# Nanobody design against a bacterial HEPN domain-containing protein

Target, a bacterial HEPN domain-containing protein: MNDNRVRVLKNKAEQDYTTVTILMSAQGSSPDIIVFHIQQMIEKLLKAFLVKMNVLYRFTHDITYLLEEAINIDGTFRNYYEISELLAPYAVIVRYEEGYEISFEEAEVLLDRALKLREKILCSIT

Starting nanobody, numbered sequentially rather than by an antibody scheme: QVQLQESGGGLVQAGGSLRLSCAASGITFSSNTLAWYRQTPGKQRERIAIILSTNFAIYVDSVKGRFTISRDDAKNTMYLQMNSLIPEDTAVYYCNLYDLEDFKLEQFWGRGTQVTVSS

Backbone model:
């Protein structure tokens, strides 16, 4: 059961990553939609880690909370606090209105940092 | 203090090749996103290639297939291999580093190196 749940979460996170790479290459893509998928990828991977470690977590999209639970298991996850805080707003942002802008370059830097966390999680699950 | 320095520019005939280098001091590349920009006279600076710390690279269409961005983090150096050069590639080429520290995104720029492609 946990192994199947972990596999499903990993596969869904890979779908988000594939979406990000396609949108990054398309050039006409919305940076905030790119970052939304980066956040979704990290959320699913953090959940996969907690499931793998047999730790219950409350139903949430809050990746800062999920990271704090991961830190309680493996303190080296603290190195990723900043990227998780920067991604967290994108869990619930629906960009129908003005007020929050992110550049394409900023989205790329967020992806770069998020891929380091992705690598950490994937290594920790195996 | 962070400093970036480009080298390897010069005059080259159309169809030729150049390799640009960017060396950094005051910061290590190891977790930073790096890019090459260029600027032609009278135009805005444009980013032509970016490389993530994972070596994932993205190019603008005008250089795709001809230019290759790479990084050697052990040497704290980034490269741009430029093949099949055309006169439209004539520009000042800039090294760029994106740094995310203390919730602040910063960019650092080199001074630029001139590339001139003659027909």
């Amino acid at each position: 059961m946990n192994d199947n749940r972990v596999r499903v979460l990993k596969n869904k996170a890979e779908q988000d990553y594939t979406t990000v790479t396609i949108l990054m290459s398309a050039q006409g893509s919305s940076p905030d939609i790119i970052v939304f998928h980066i956040q979704q990828m990290i959320e699913k991977l953090l959940k996969a880690f907690l499931v793998k470690m047999n730790v219950l977590y409350r139903f949430t999209h809050d990746i800062t909370y999920l990271l704090e639970e991961a830190i309680n298991i493996d303190g080296t996850f603290r190195n990723y606090y900043e990227i998780s805080e920067l991604l967290a707003p994108y869990a619930v942002i629906v960009r129908y209105e003005e007020g929050y802008e992110i550049s394409f370059e900023e989205a790329e830097v967020l992806l770069d940092r998020a891929l380091k966390l992705r690598e950490k999680i994937l290594c920790s699950i195996t | 203090q962070v400093q970036l320095q480009e080298s390897g520019g010069g005059l080259v005939q159309a169809g030729g090749s150049l390799r640009l280098s960017c060396a950094a001091s005051g910061i290590t590349f190891s977790s930073n996103t790096l890019a090459w920009y260029r600027q032609t006279p009278g135009k805005q600076r444009e980013r032509i290639a970016i490389i993530l710390s994972t070596n994932f690279a993205i190019y603008v269409d005008s250089v795709k297939g001809r230019f290759t961005i790479s990084r050697d983090d052990a040497k704290n150096t980034m490269y741009l291999q430029m093949n099949s050069l055309i006169p439209e590639d004539t520009a000042v080429y800039y090294c760029n580093l994106y740094d995310l520290e203390d919730f602040k995104l910063e960019q650092f720029w080199g001074r630029g190196t001139q590339v001139t492609v003659s027909s």

All structures and binding outcomes here were predicted by a model, and none was measured in an assay.

## CDR3 and CDR2 along the target's Glu105 to Glu119 helix

The first variant carried Tyr98Lys in the binder's CDR3, where the tyrosine had rested against target Glu105 and Val109. Predicted binding after this mutation was stronger. The lysine kept those contacts and formed a salt bridge with target Glu108, so a positive charge probably suited this acidic stretch of helix. Binder framework residue Arg47 left Glu108 for target Phe104 and the backbone of Met24 and Ala26, while CDR2 lost some packing. Lys98 was carried forward.

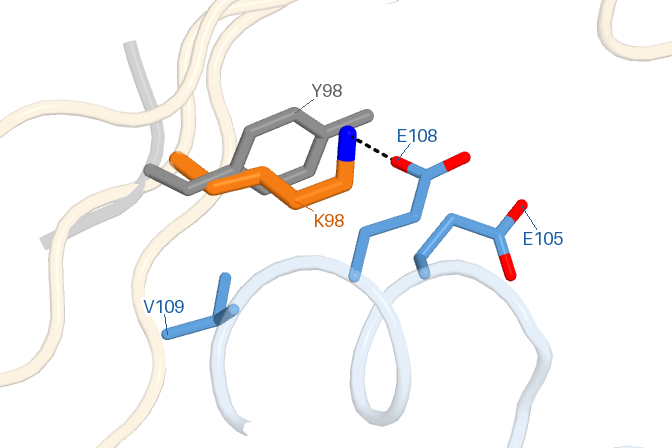
Tyr98Lys is shown with the old side chain in gray, the new one in orange, and target Glu105, Glu108 and Val109 in blue. Dashes in these pictures mark polar contacts in a single prediction; the description keeps to bonds found in a majority of the models.

The next variant combined Ser53Tyr and Tyr59Phe in CDR2 with Gln107Tyr in CDR3. Ser53 had hydrogen-bonded to target Asp112 and Lys116, the Tyr59 backbone had bonded to target Ser25, and Gln107 had touched target Glu105. Predicted affinity was severely compromised, and the binder could not be placed reliably. A bulky ring at position 53 may have crowded the helix, but no single mutation could be blamed.

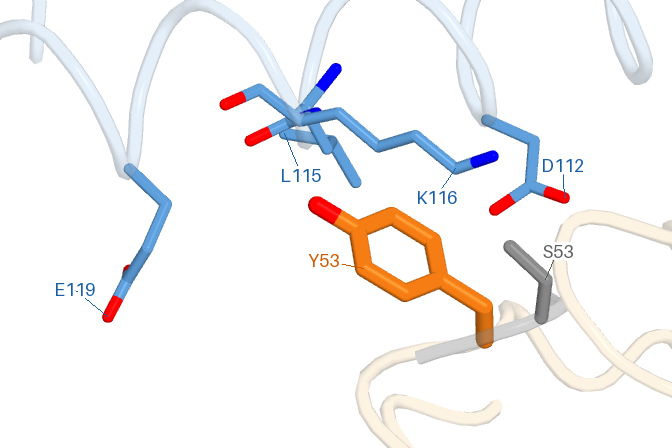
Ser53Tyr is shown with target Asp112, Leu115, Lys116 and Glu119.

Leu52Phe changed a CDR2 leucine that had packed only against target Asp112. The modelled binding was greatly improved relative to the best design so far. The phenylalanine reached target Leu111 and Leu115 as well, and its broader ring probably covered this hydrophobic patch more fully. Binder Thr54 gained packing against target Leu115 and Glu119, and binder Arg47 recovered its salt bridge to Glu108 while leaving Ala26 and Phe104. Binder Ser53 lost its bond to target Lys116. Phe52 was kept.

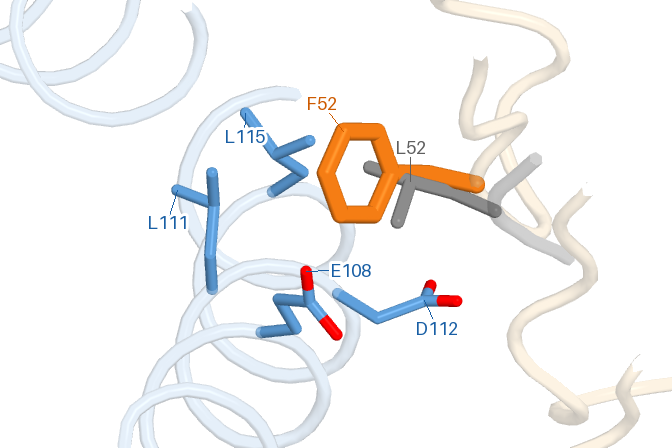
Leu52Phe is shown with target Glu108, Leu111, Asp112 and Leu115.

Thr54Val replaced the hydroxyl with a methyl group on a CDR2 residue that had lain against target Leu115, Lys116 and Glu119. This variant was predicted to be a worse binder than the best design so far. Valine touched the same residues, so the contacts did not explain the loss, although a hydroxyl may be more comfortable beside charged side chains. Thr54 stayed.

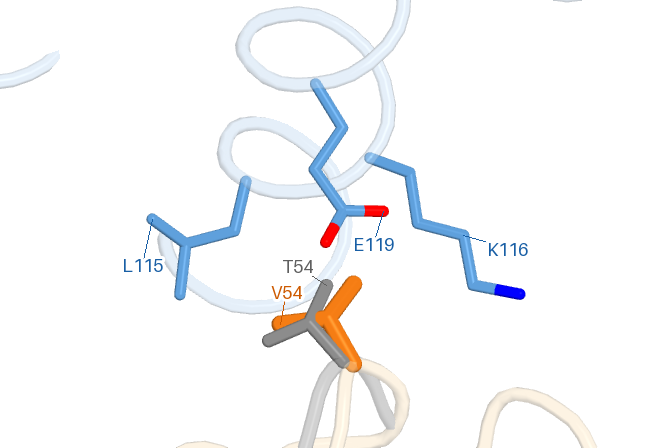
Thr54Val is shown with target Leu115, Lys116 and Glu119.

## The Asp112 contact and its flanks

Ser53Thr and Phe56Leu in CDR2 were made together with Phe103Gly in CDR3. Ser53 had bonded to target Asp112, Phe56 had covered target Tyr17, Thr21 and Leu115, and Phe103 had leaned on target Glu82 and Leu86. With these mutations applied, binding was expected to be sharply reduced. No dependable bound structure emerged, which left the cause unresolved, and the variant was dropped.

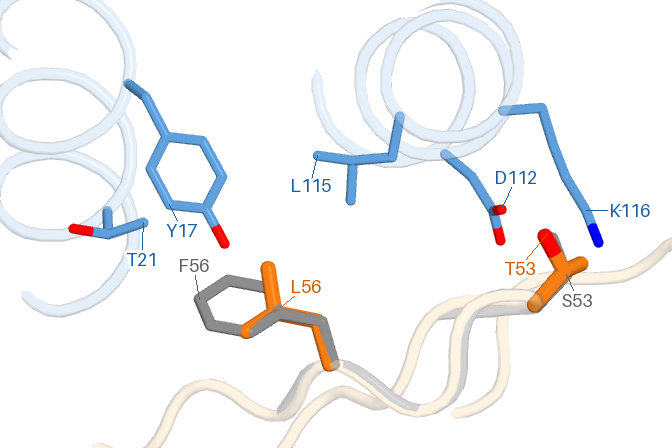
Phe56Leu and Ser53Thr are laid onto the earlier design's pose, with target Tyr17, Thr21, Asp112, Leu115 and Lys116.

Gln107Met altered the CDR3 glutamine that had sat against target Glu105. Computed binding after the mutation was about the same. Methionine made the same contact, suggesting that the glutamine's amide contributed little. The best design so far was unchanged.

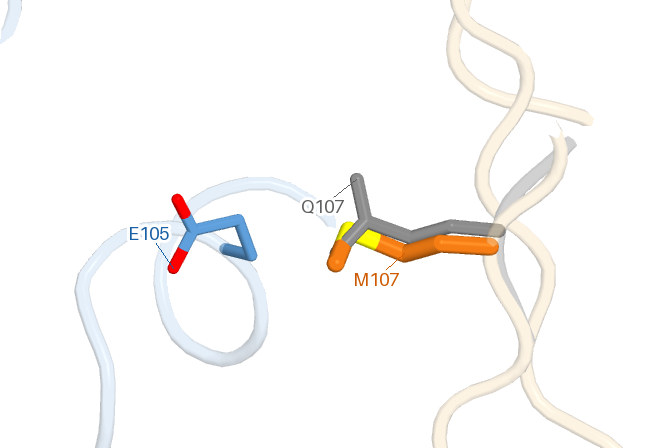
Gln107Met is shown with target Glu105.

Another variant joined Ile58Val in CDR2 with Asp99Arg and Gln107Met in CDR3. Ile58 had contacted target Thr21, Met24 and Ser25, Asp99 had formed a salt bridge with target Arg113, and Gln107 had met target Glu105. Predicted affinity was essentially unaltered. Val58 no longer reached Thr21, Arg99 found no lasting partner, and Met107 stayed on Glu105. New packing of binder Phe52 on target Glu108 and binder Leu100 on target Arg113 may have offset the losses. None of the mutations was adopted here.

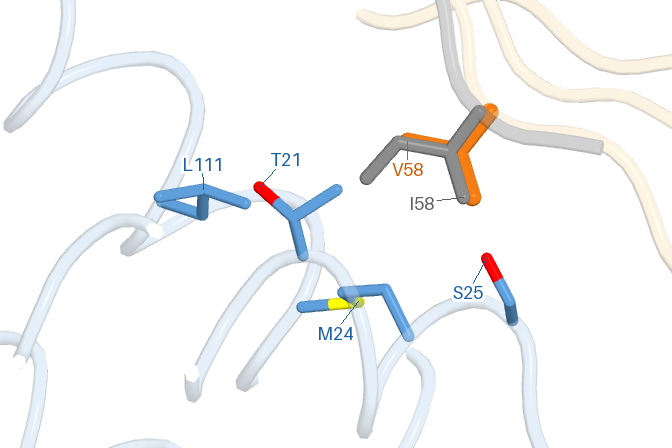
Ile58Val is shown with target Thr21, Met24, Ser25 and Leu111.

Ser53Thr was then made alone, at the binder serine whose backbone and side chain had bonded to target Asp112. The modelled binding was about unchanged relative to the best design so far. Threonine preserved that bonding, presumably because it also has a hydroxyl, and added packing against Asp112. Elsewhere, binder Asp99 lost its salt bridge to target Arg113. Serine was retained.

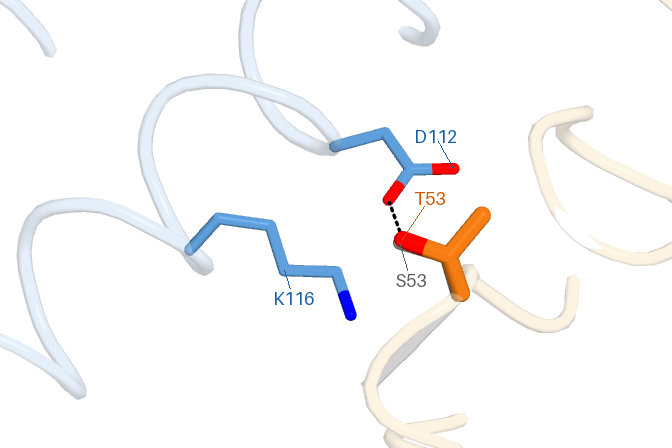
Ser53Thr is shown with target Asp112 and Lys116.

Ser53Thr, Thr54Val and Ile58Val were combined within CDR2. On the target, Ser53 had held Asp112, Thr54 had met Leu115, Lys116 and Glu119, and Ile58 had met Thr21, Met24 and Ser25. The variant was predicted to be a far worse binder than the best design so far and was discarded. Most contacts survived, although Val58 lost Thr21 and Thr53 now pressed against Lys116. Thr54Val probably contributed, having been unfavorable alone, but these small shifts did not account for the size of the drop.

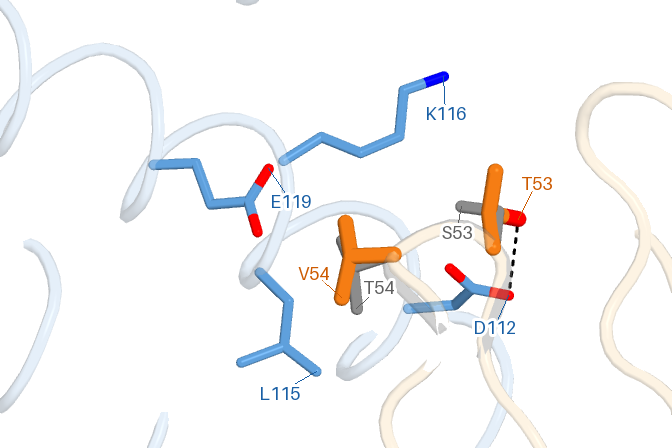
Thr54Val and Ser53Thr are shown with target Asp112, Leu115, Lys116 and Glu119.

## The CDR loops near target Tyr17, Leu86 and Arg113

Ser31Thr, Ser53Arg and Phe103Tyr changed one residue in each CDR. Ser31 had only grazed target Asp112, Ser53 had hydrogen-bonded to it, and Phe103 had rested on target Glu82 and Leu86. With this set applied, predicted binding was greatly reduced, and the model found no convincing placement for the binder. Arginine might have paired with Asp112 by charge but was possibly too large for the serine's place, although its effect was not isolated. The set was rejected.

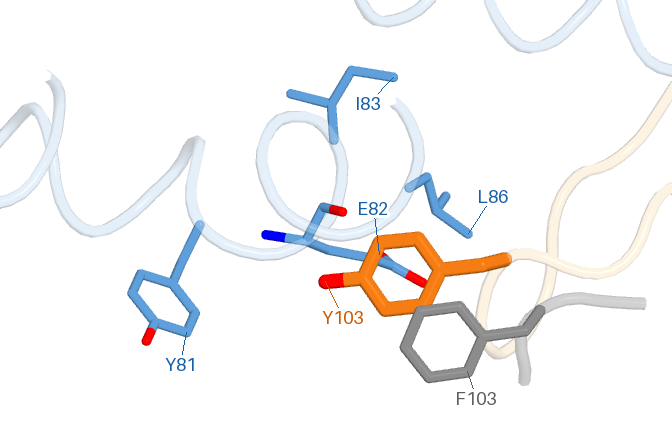
Phe103Tyr is laid onto the earlier design's pose, with target Tyr81, Glu82, Ile83 and Leu86.

Phe56Leu and Phe103Gly were next combined with Gln107Met in the binder. On the target, Phe56 had contacted Tyr17, Thr21 and Leu115, Phe103 had contacted Glu82 and Leu86, and Gln107 had contacted Glu105. Predicted binding after these mutations was stronger, and all three were carried forward.

Leu56 kept Tyr17 and Leu115, Gly103 merely brushed its former partners, and Met107 remained on Glu105. The contacts offered no explanation for the gain, and no one mutation could be credited. The same changes at 56 and 103 had fared very poorly alongside Ser53Thr, suggesting that this threonine, harmless alone, was costly in combination.

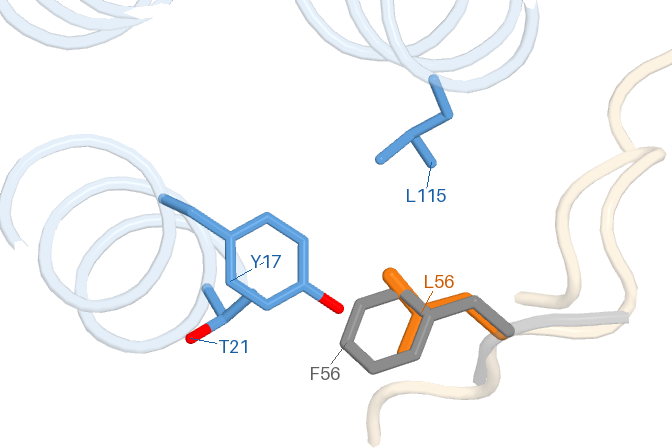
Phe56Leu is shown with target Tyr17, Thr21 and Leu115.

Leu100Phe enlarged a CDR3 residue that had touched target Val109 and bonded through its backbone to target Arg113. Computed affinity was about unaltered. The ring kept those interactions and added packing against target Leu86, Leu110 and Arg113, while binder Leu105 reached target Val109. Loss of the salt bridge from binder Asp99 to Arg113 may have cancelled any benefit. Leu100 stayed.

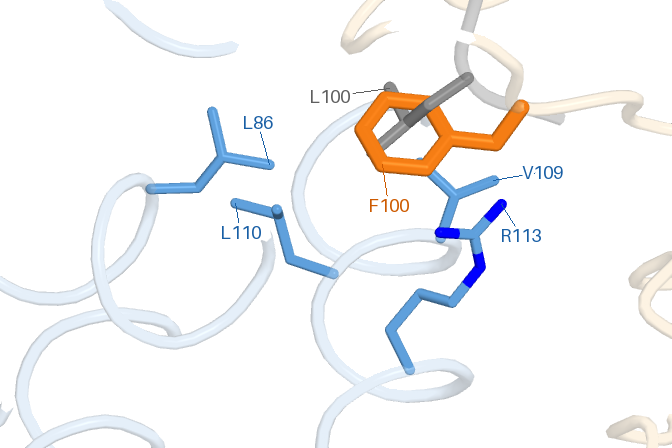
Leu100Phe is shown with target Leu86, Val109, Leu110 and Arg113.

A further variant combined Ser53Gly, Leu56Asn and Leu100Phe. Ser53 had bonded to target Asp112, Leu56 had lain on target Tyr17 and Leu115, and Leu100 had engaged target Val109 and Arg113. The modelled binding was weakened relative to the best design so far, which remained in place. Gly53 kept only the backbone bond, Asn56 hardly reached its neighbors, and Phe100 added target Glu106. Binder Thr33 gained packing on Asp112, but binder Thr54 lost its hold on the helix. A looser CDR2 was the likely cause, since Leu100Phe alone had been neutral.

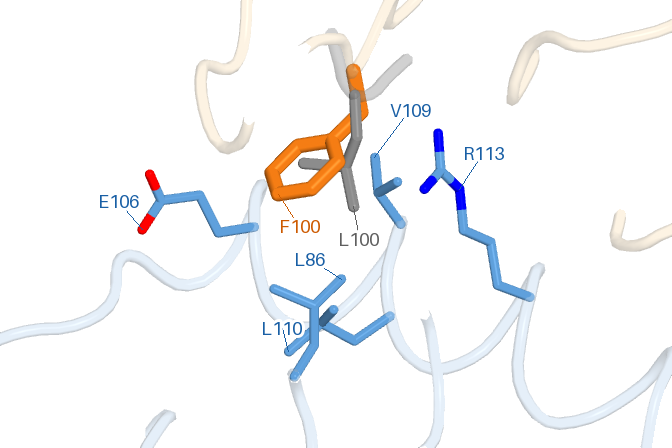
Leu100Phe is shown with target Leu86, Glu106, Val109, Leu110 and Arg113.

## CDR2 over target Leu111 and Leu115

Phe52Ile replaced the binder ring that had spanned target Glu108, Leu111, Asp112 and Leu115. The variant was predicted to be a much worse binder than the best design so far. Isoleucine reached only Asp112 and Leu115, and binder Thr54, Leu56 and Ile58 each lost some packing. The shorter, branched side chain apparently could neither cover the patch nor keep the loop seated. Phe52 stayed.

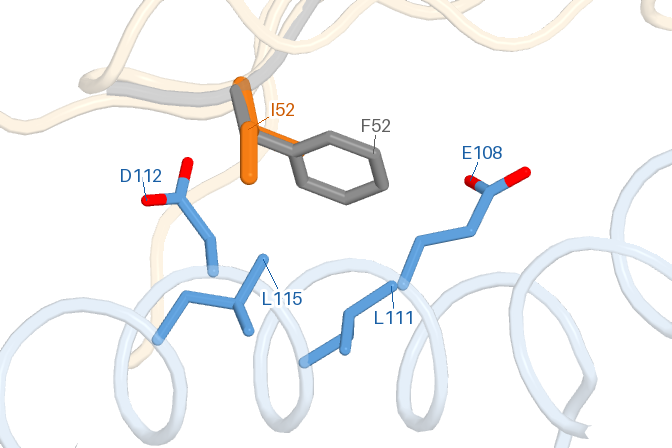
Phe52Ile is shown with target Glu108, Leu111, Asp112 and Leu115.

Phe52Leu, Ser53Thr and Met107Gln were made together. Binder Phe52 had covered that same patch, Ser53 had bonded to target Asp112, and Met107 had packed against target Glu105. With these applied, binding was expected to be greatly reduced. Leu52 lost target Glu108 and Leu115, binder Leu56 also left Leu115, and Gln107 only skimmed Glu105, though Thr53 kept its bonds. Losing the ring probably mattered most, in line with the earlier effect of Leu52Phe, but Ser53Thr may have added to the cost.

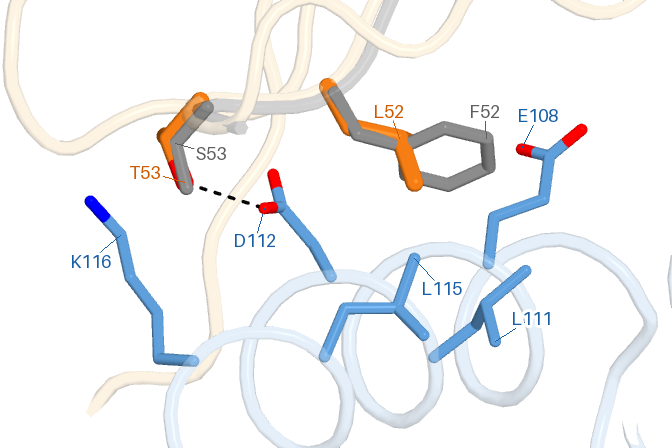
Phe52Leu and Ser53Thr are shown with target Glu108, Leu111, Asp112, Leu115 and Lys116.

## The whole interface

The best design overall carried Leu52Phe, Phe56Leu, Tyr98Lys, Phe103Gly and Gln107Met. It was predicted to bind far better than the starting nanobody, with a confidently modelled interface.

Final sequence: QVQLQESGGGLVQAGGSLRLSCAASGITFSSNTLAWYRQTPGKQRERIAIIFSTNLAIYVDSVKGRFTISRDDAKNTMYLQMNSLIPEDTAVYYCNLKDLEDGKLEMFWGRGTQVTVSS

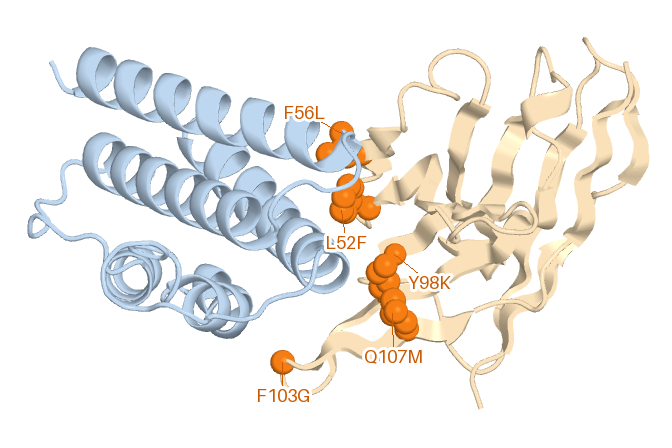
The final complex is shown with the target in pale blue, the binder in pale orange, and side chains that differ from the start as orange spheres.

The predictions favored a binder built around the target's Glu105 to Glu119 helix. The clearest preferences were an aromatic ring at binder position 52, over target Leu111 and Leu115, and a positive side chain at 98, beside target Glu108. Small hydroxyl-bearing residues suited 53 and 54, with serine bonding to target Asp112 and threonine lying near target Lys116 and Glu119. Binder Thr33 on Asp112 and Arg47 on Glu108 supported this core, while aliphatic residues at 56 and 58 met the target's Tyr17 to Ser25 helix.

Binder positions 99, 100 and 107 tolerated the substitutions made in the neutral variants, and 103 did not need a ring. The predictions disfavored leucine or isoleucine at 52 and valine at 54. Every variant that changed Ser53 together with other residues also scored as a weaker predicted binder, so serine was the safest choice there.